User: The surface I want a minibinder to cover is a mostly helical, arginine-rich face of the ribosomal RNA small subunit methyltransferase Nep1 from Pyrobaculum islandicum.

Target: MIVVLAESALELVPRELWNHPVIQADAKRRGKKPGEILLDRARHHLAMSSLRDASKRGRPDIVHQVLLVFQYSLLNKRGLGRIYIHTQGDYTIYVRWETRIPKNYNNFVSLMEQLYATGRVPPKGEPLIELYKKDLSTLLRELGGRWVVLHESGVKKPFIELGAALLNSVVVIGGFPHGDFTNKWVLEKADAIYKIGDETMDAAQVVYRAITAAEVAAGLL

Starting binder: NYYYDYDDEEYRKGFREMIEDLKELILDLLEKKKSGKNFTPEDKKMLIEAIKWYIKAVKEFRRYFGR

Co-folded model of the target and the binder:
């Protein structure tokens, strides 16, 4: 199973906010420049009120939780999974299956800030995480040009059938807290759109259940 | 793709930390002003703005989380 966490709310503080007192105060505390800081709504929401699409931005916690669920999964440990992070700024993050994600959120934030600064982690030697300027259409084409979407508008499948459908697919999941895909073609050109259960769930809970369905279908559970 | 926003405790913590960061920025600028050395027009503008946003942040914190 390949997961693409698409239009993820993961970006550095944009230039228009660098002089805002909230951003200046955070930068001062951390001994960093405003442009080196990861945008985080929990800290920066008052500064973000003037940003376009502010409600969808500055949620690195979503990406962190998804990566924790995915990278430490049984599916991933067995080499049957791969995750890609596509960001709203049209960056793509390549994560090796072996990569250990920091369980501490602040350590994860620092790791993402290093990744944005150097394009890779570690900055020298064999990279475990790589960052490239790459839009969603280019990423999906490189992955074979065919995908399914997990989305609330999708068809509900019995869990066993869902696992069989997802195990050998490119599975697109939204990495944003609110709204819908900006890239409308993601839904329109998908091979299928499925939903998980009848209740709304956060991205990490969707990823967790998608992984579990694939694990059952792979005979790992 | 609307999923539940479950970061209320993270929001409360981050929000409080932002208030503390603004407070520290204000205190540092006031100390710089009191010392009389290298207090620029840019520092004065930042001090005024930081106080404005500090007051707004405290008001909004009380509205969301009670007191």
């Amino acid at each position: 199973m390949i997961v693409v966490l698409a239009e993820s709310a993961l970006e550095l503080v944009p230039r228009e906010l660098w002089n805002h007192p909230v951003i200046q105060a955070d930068a001062k505390r951390r001994g960093k420049k405003p442009g080196e800081i990861l945008l985080d709504r929990a800290r920066h929401h008052l500064a973000m009120s003037s940003l376009r699409d502010a409600s969808k931005r500055g949620r690195p916690d979503i990406v962190h939780q998804v990566l924790l669920v995915f990278q430490y999964s049984l599916l991933n440990k067995r080499g049957l999974g791969r995750i890609y992070i596509h960001t709203q700024g049209d960056y793509t993050i390549y994560v090796r299956w072996e990569t250990r994600i920091p369980k501490n959120y602040n350590n994860f934030v620092s790791l993402m800030e290093q990744l944005y600064a150097t394009g890779r982690v570690p900055p020298k030697g064999e990279p475990l995480i790589e960052l490239y300027k790459k839009d969603l259409s280019t990423l999906l084409r490189e992955l074979g040009g065919r995908w399914v979407v997990l989305h609330e508008s999708g068809v509900k499948k019995p869990f066993i059938e869902l696992g069989a459908a997802l195990l050998n697919s490119v599975v697109v999941i939204g990495g944003f807290p609110h709204g819908d895909f900006t890239n409308k073609w993601v839904l329109e050109k998908a091979d299928a759109i499925y939903k998980i259960g009848d209740e709304t769930m956060d991205a990490a809970q969707v990823v967790y259940r998608a992984i579990t369905a694939a694990e059952v279908a792979a005979g790992l559970l | 793709n609307y999923y539940y926003d479950y970061d209320d405790e993270e929001y409360r913590k981050g929000f409080r930390e932002m208030i503390e960061d603004l407070k520290e920025l204000i205190l540092d600028l006031l100390e710089k002003k009191k010392s009389g050395k290298n207090f620029t027009p840019e520092d004065k503008k930042m001090l005024i703005e930081a106080i404005k946003w500090y007051i707004k942040a405290v008001k909004e914190f009380r509205r969301y989380f009670g007191r």

How do they meet?

Model: The binder's first helix lies along target Val22, Ala25, Arg29, Ala42 and Arg43, while its second covers target His20, Pro21 and Leu46. All structures and binding effects here are computed, not measured, and may be mistaken.

User: What does the binder change W53Y do?

Model: Trp53, in the second helix, rests against target His20, Pro21 and Leu46. The change is predicted to be advantageous, and this mutant becomes the running best. Tyrosine keeps those partners and hydrogen-bonds to His20, though the benefit may simply come from having less bulk here.

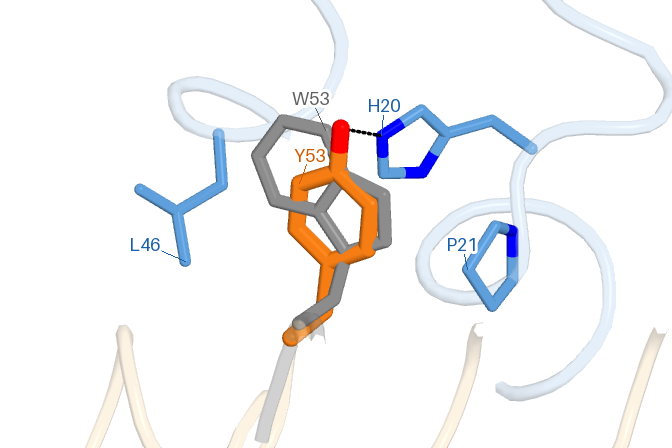
W53Y beside target His20, Pro21 and Leu46, with the old side chain gray, the new one orange and target residues blue. These views use one predicted model apiece and draw its polar contacts as dashes; the description keeps to bonds found in a majority of the models.

User: What about M18I, E20F, D21A and E60D together?

Model: Binder Met18 touches target Val22, Arg43, His45 and Leu46, and binder Asp21 pairs with target Arg29 near Asp26. The two glutamates make little contact. The set is predicted to be tolerated, without gain, and is not kept. The pose shifts, with Ile18 meeting target Val22, Asp26 and Arg43. Ala21 gives up both a salt bridge and a repulsion, which may cancel.

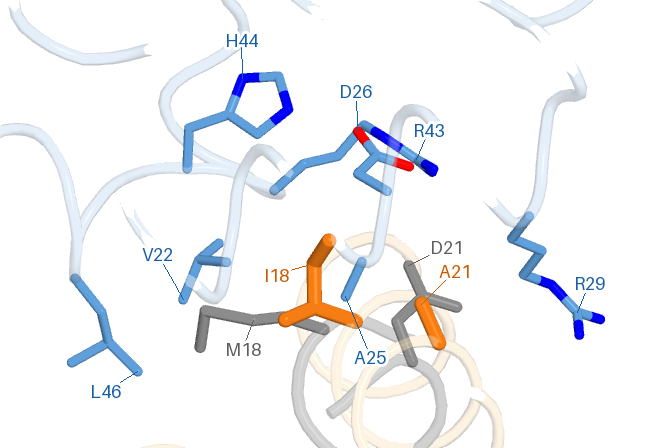
M18I and D21A near target Val22, Ala25, Asp26, Arg29 and Arg43.

User: And N1Y?

Model: Asn1, on the binder's opening loop, only grazes target Met201. By the model, the mutant is about as likely to bind as the running best, which stays. Tyrosine reaches target His151, Glu152, Met201 and Val206, but contacts from a presumably mobile end may be worth little.

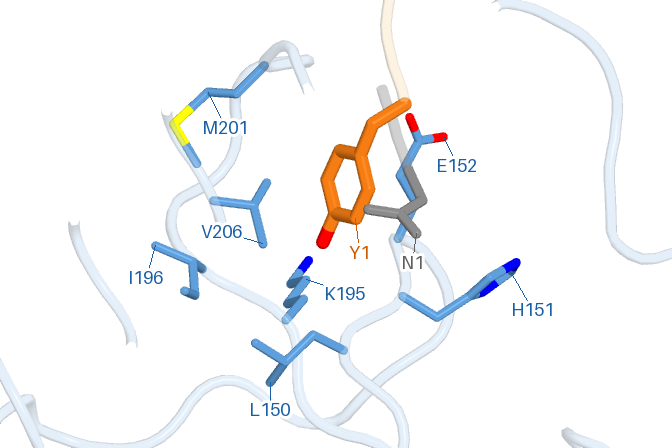
N1Y near target His151, Glu152, Met201 and Val206.

User: How do D7Y, E10L, R12K and M18I fare?

Model: In the first helix, Asp7 and Arg12 have no lasting partner, Glu10 brushes target Ala42, and Met18 lies between target Val22 and Leu46. This mutant is more likely to bind, by the model, and all four changes carry forward. In a shifted pose, Tyr7 meets target Arg59 and Asp61, Leu10 meets target Asp61 and Tyr105, and Ile18 meets target Val22 and Asp26. Lys12 stays free. Covering the extra patch plausibly helps, but no single change can be credited.

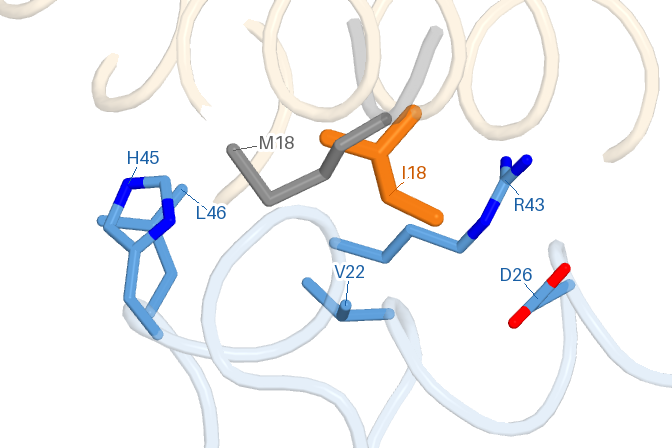
M18I among target Val22, Asp26, Arg43, His45 and Leu46.

User: What happens with Y11L and K56I?

Model: Binder Tyr11 lies on target Ala42 and hydrogen-bonds to target His45, while binder Lys56 touches target Leu46. The pair is predicted to be tolerated but is not adopted. Both new side chains keep those neighbours, suggesting that nonpolar contact can suffice without the hydrogen bond.

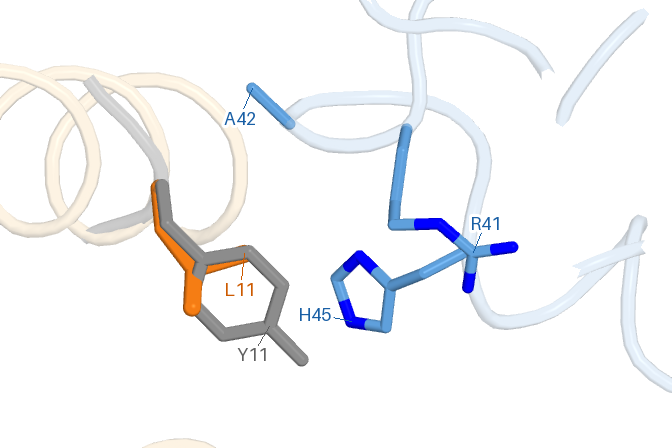
Y11L beside target Arg41, Ala42 and His45.

User: And Y6E?

Model: Binder Tyr6 leans on target Gln65. Predicted binding hardly moves, so the running best stands. Glutamate finds no stable partner, which suggests that the ring's contact is dispensable.

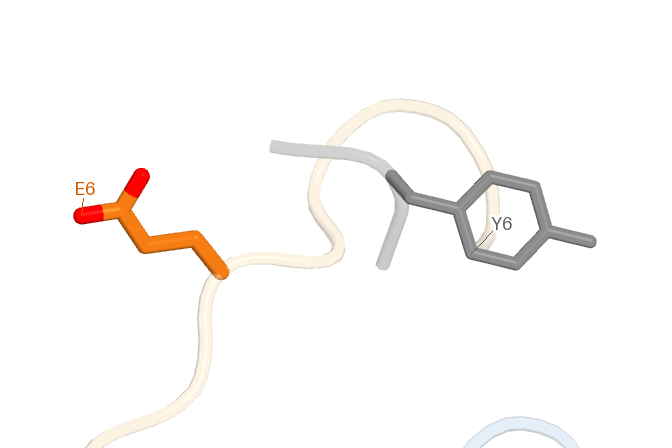
Y6E, with the old binder laid onto the new pose and no target residue close enough to draw.

User: What of N1S, Y4S, Y11M and E17D?

Model: Binder Asn1 and Tyr4 now lack firm contacts, Tyr11 sits on target Ala42 and His45, and Glu17 pairs with target Arg43. These changes are predicted to be tolerated, and none is retained. Met11 preserves the packing and Asp17 the salt bridge, probably explaining the even result. The serines make little contact.

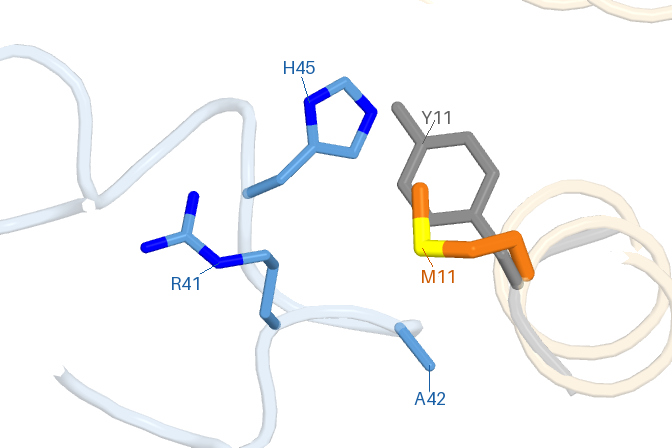
Y11M beside target Arg41, Ala42 and His45.

User: What does F15S do?

Model: Binder Phe15 presses on target His45, and its backbone hydrogen-bonds to that of target Ala42. The change is predicted to be slightly advantageous and joins the running best. Serine hydrogen-bonds to His45, as does binder Glu60. A small polar group may suit this histidine better than a large ring.

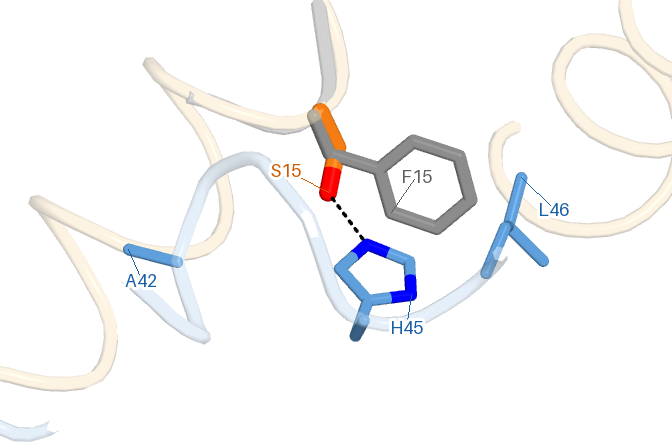
F15S near target Ala42, His45 and Leu46.

User: How about Y4H, Y11M, L22I and E49L?

Model: Binder Tyr4 is free, and Tyr11 still meets target Ala42 and His45. Binder Leu22 covers target Pro21, Val22 and Ala25, with binder Glu49 also on that proline. By the model, the mutant is no more or less likely to bind, and it is set aside. His4 stays free, Met11 and Leu49 keep their predecessors' neighbours, and Ile22 makes weaker contact, apparently an affordable loss.

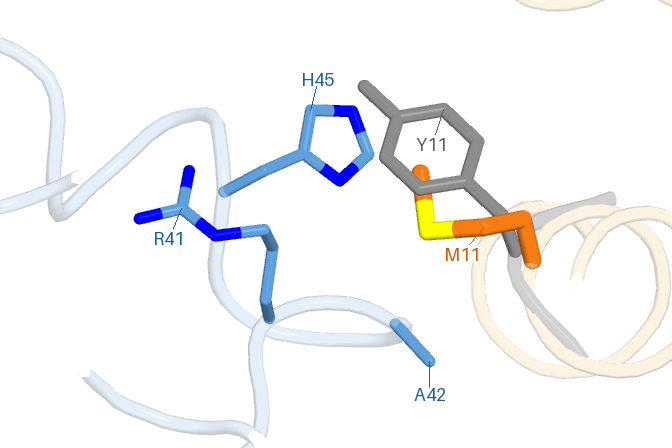
Y11M with target Arg41, Ala42 and His45.

User: And L10S, I18Q, D21I and E49I?

Model: Binder Leu10 touches target Asp61 and Tyr105, and Ile18 touches target Val22, Asp26 and Arg43. Binder Asp21 pairs with target Arg29 and Arg43, and Glu49 rests on target Pro21. The combination is predicted to be severely damaging and is dropped. Gln18 hydrogen-bonds to target His45 and the Leu46 backbone, and both new isoleucines make contact. However, Ser10 only skims target Ala42, and binder Tyr6 and Tyr7 lose target Gln65, Arg59 and Asp61. Releasing that patch is a plausible cause, though no change is isolated.

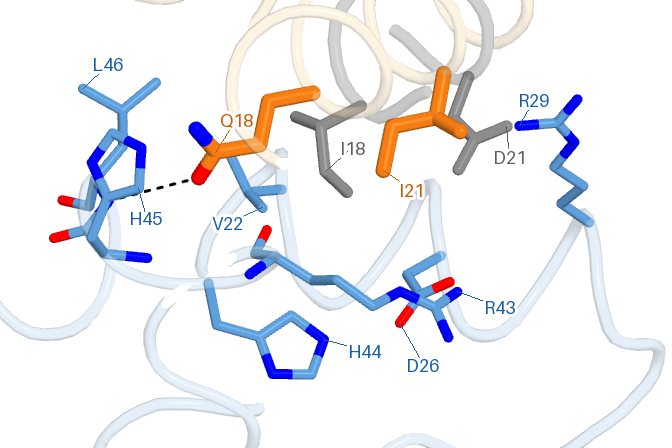
I18Q and D21I near target Val22, Asp26, Arg29, Arg43 and His45.

User: What comes of Y7W, Y11F, I18S and D21S?

Model: Binder Tyr7 lies against target Arg41, Arg59 and Asp61, and the other three have the partners just described. The set is predicted to be tolerated, leaving the running best unchanged. Trp7 and Phe11 preserve the ring contacts, Ser18 hydrogen-bonds to the target's Arg43 backbone, and Ser21 touches target Ala25 and Arg29. Binder Glu24 now pairs with Arg29, perhaps compensating for the lost aspartate.

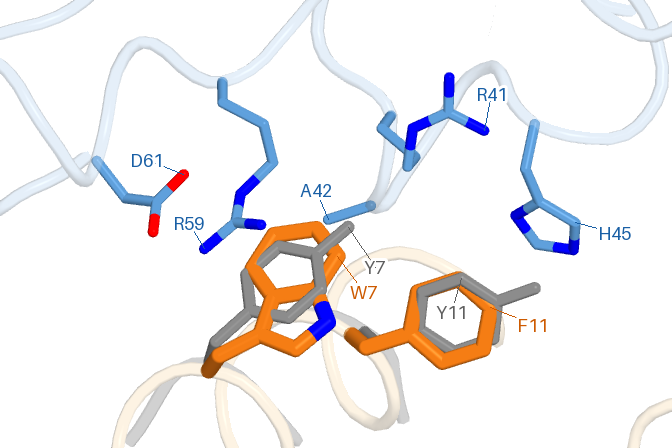
Y7W and Y11F among target Arg41, Ala42, His45, Arg59 and Asp61.

User: And Y6T?

Model: Binder Tyr6 still rests on target Gln65. The model finds binding about equally likely, so tyrosine stays. Threonine has no persistent contact, again suggesting that this position contributes little.

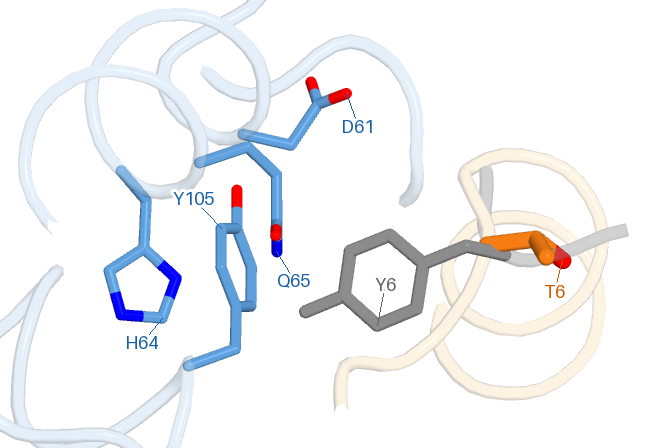
Y6T near target Asp61, His64, Gln65 and Tyr105.

User: What about Y53A?

Model: Binder Tyr53 hydrogen-bonds to target His20 and touches target Pro21, Val22 and Leu46. Alanine is predicted to be tolerated, though it is not kept. It reaches only Pro21, so tyrosine's earlier advantage probably owes more to removing tryptophan than to adding a hydrogen bond.

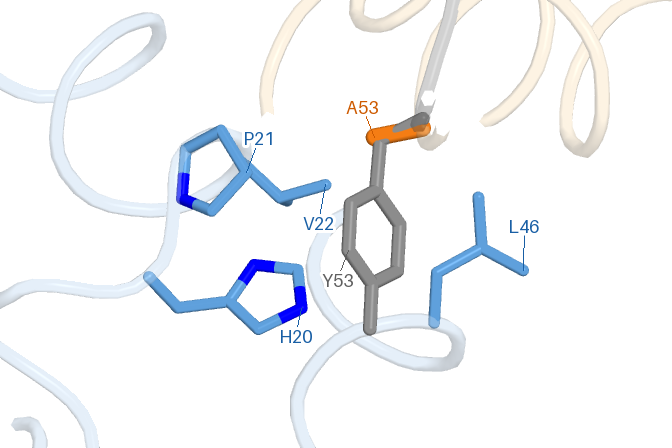
Y53A beside target His20, Pro21, Val22 and Leu46.

User: How do G14D and D21K fare?

Model: Binder Gly14 lightly contacts target Ala42 and Arg43, while Asp21 bridges to target Arg29 and Arg43. This mutant is far less likely to bind, by the model, and is discarded. Asp14 pairs with both arginines and Lys21 lies on target Ala25 and Arg29, but binder Tyr7 loses target Arg59 and binder Leu10 loses target Asp61. A side chain at 14 may displace the helix, or lysine may be repelled by the arginines.

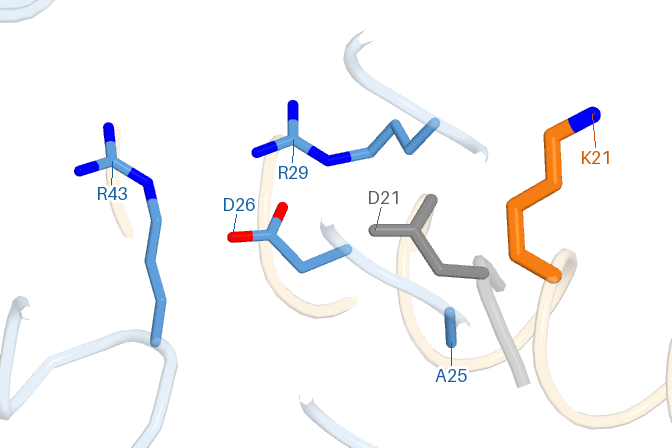
D21K near target Ala25, Asp26, Arg29 and Arg43.

User: What happens with Y6T, L10H, L22Y and D28Q?

Model: Binder Tyr6 and Leu10 cover target Gln65, Asp61 and Tyr105. Binder Leu22 sits on target Pro21, Val22 and Ala25, and Asp28 pairs with target Lys28. The set is predicted to be strongly damaging and is not kept. No reliable pose emerges, so contacts cannot explain the result. Since Y6T alone is tolerated, suspicion falls on the others, perhaps the loss of either leucine.

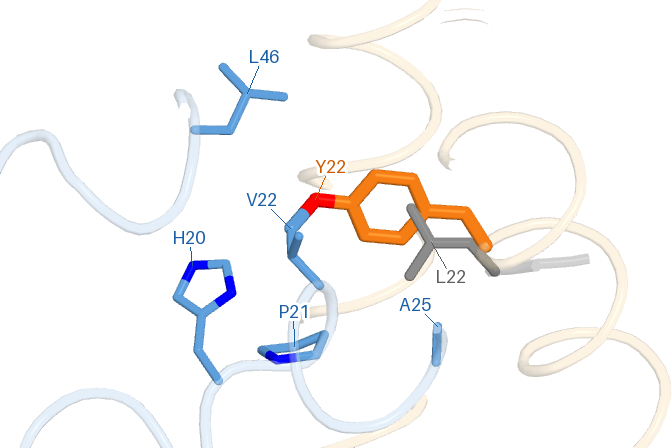
L22Y with target His20, Pro21, Val22, Ala25 and Leu46.

User: And Y53V?

Model: Binder Tyr53 spans target His20, Pro21, Val22 and Leu46. Predicted binding is essentially level, and the running best holds. Valine touches just His20 and Pro21, further evidence that a ring is optional here.

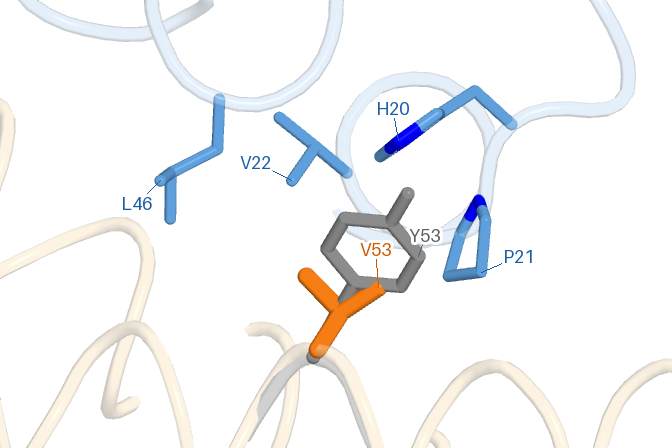
Y53V beside target His20, Pro21, Val22 and Leu46.

User: What if Y53V comes with I18S, D21A and D28S?

Model: Besides Tyr53's contacts, these involve binder Ile18 on target Val22, Asp26 and Arg43, and the two aspartates' salt bridges to target Arg29, Arg43 and Lys28. Together they are predicted to be tolerated, but do not carry forward. Ser18 bonds to the target's Arg43 backbone, Ala21 and Val53 retain some packing, and Ser28 scarcely reaches target Lys28. A new salt bridge from binder Glu20 to target Arg29 may offset the losses.

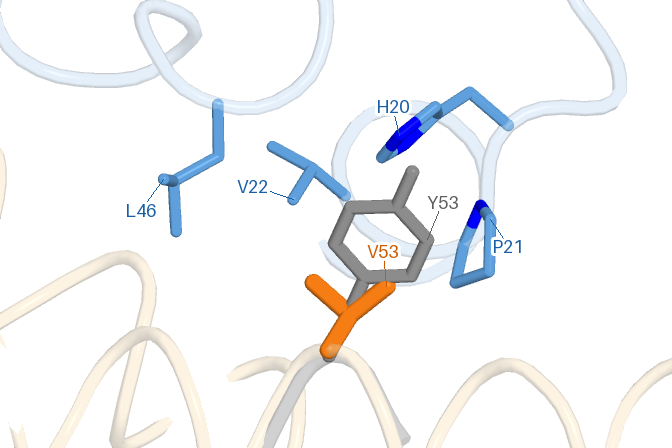
Y53V near target His20, Pro21, Val22 and Leu46.

User: What about Y11L with D21A?

Model: Binder Tyr11 contacts target Ala42 and His45, and Asp21 pairs with target Arg29 and Arg43, close to the target's like-charged Asp26. By the model, this mutant is slightly more likely to bind, and it becomes the running best. Leu11 rests on target Ala42, Ala21 rests on target Ala25 and Arg29, and binder Glu24 takes over the Arg29 salt bridge. Relief of repulsion may help, but both changes also appear in neutral mutants, so neither earns the credit alone.

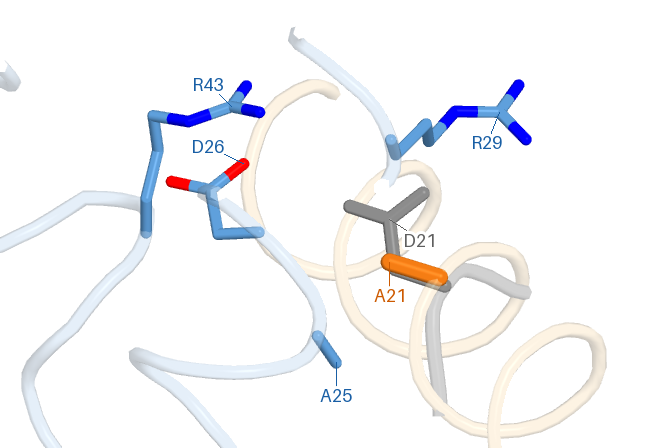
D21A near target Ala25, Asp26, Arg29 and Arg43.

User: Which design is best overall?

Model: The one carrying D7Y, E10L, Y11L, R12K, F15S, M18I, D21A and W53Y. By the model, it is far more likely to bind than the start, and its interface is predicted with confidence.

Its sequence: NYYYDYYDELLKKGSREIIEALKELILDLLEKKKSGKNFTPEDKKMLIEAIKYYIKAVKEFRRYFGR

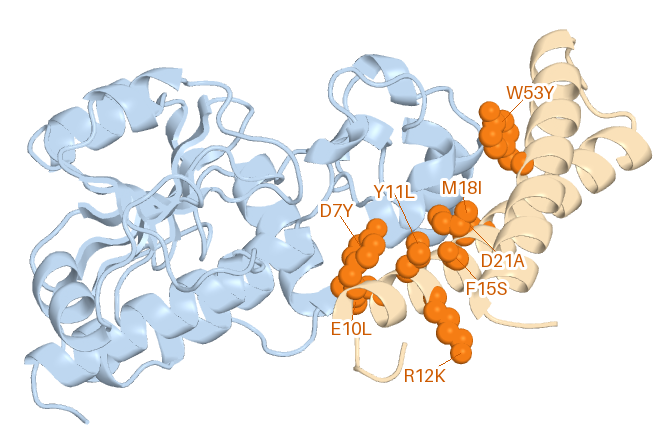
The whole final complex, with the target pale blue, the binder pale orange and side chains that differ from the start as orange spheres.

User: So what does this target want from a binder?

Model: The predictions favor a first helix that reaches target Arg59, Asp61 and Tyr105, with an aromatic residue at binder position 7 and leucine at 10. Further along, they favor a hydrophobic side chain at 11 over target Ala42 and, slightly, serine at 15. Binder Ile18, Ala21 and Leu22 cover the target helix around Val22 and Ala25, while acidic residues at 17, 24 and 28 pair with target Arg43, Arg29 and Lys28, although the last pairing appears dispensable. At binder position 53, tyrosine is preferred to tryptophan, and smaller nonpolar residues do about as well.

The predictions argue against combinations that put a polar residue at binder position 10, a bulky ring at 22, or aspartate at 14 with lysine at 21, though none of these changes is seen alone. Extra contacts from the binder's opening loop bring no predicted gain.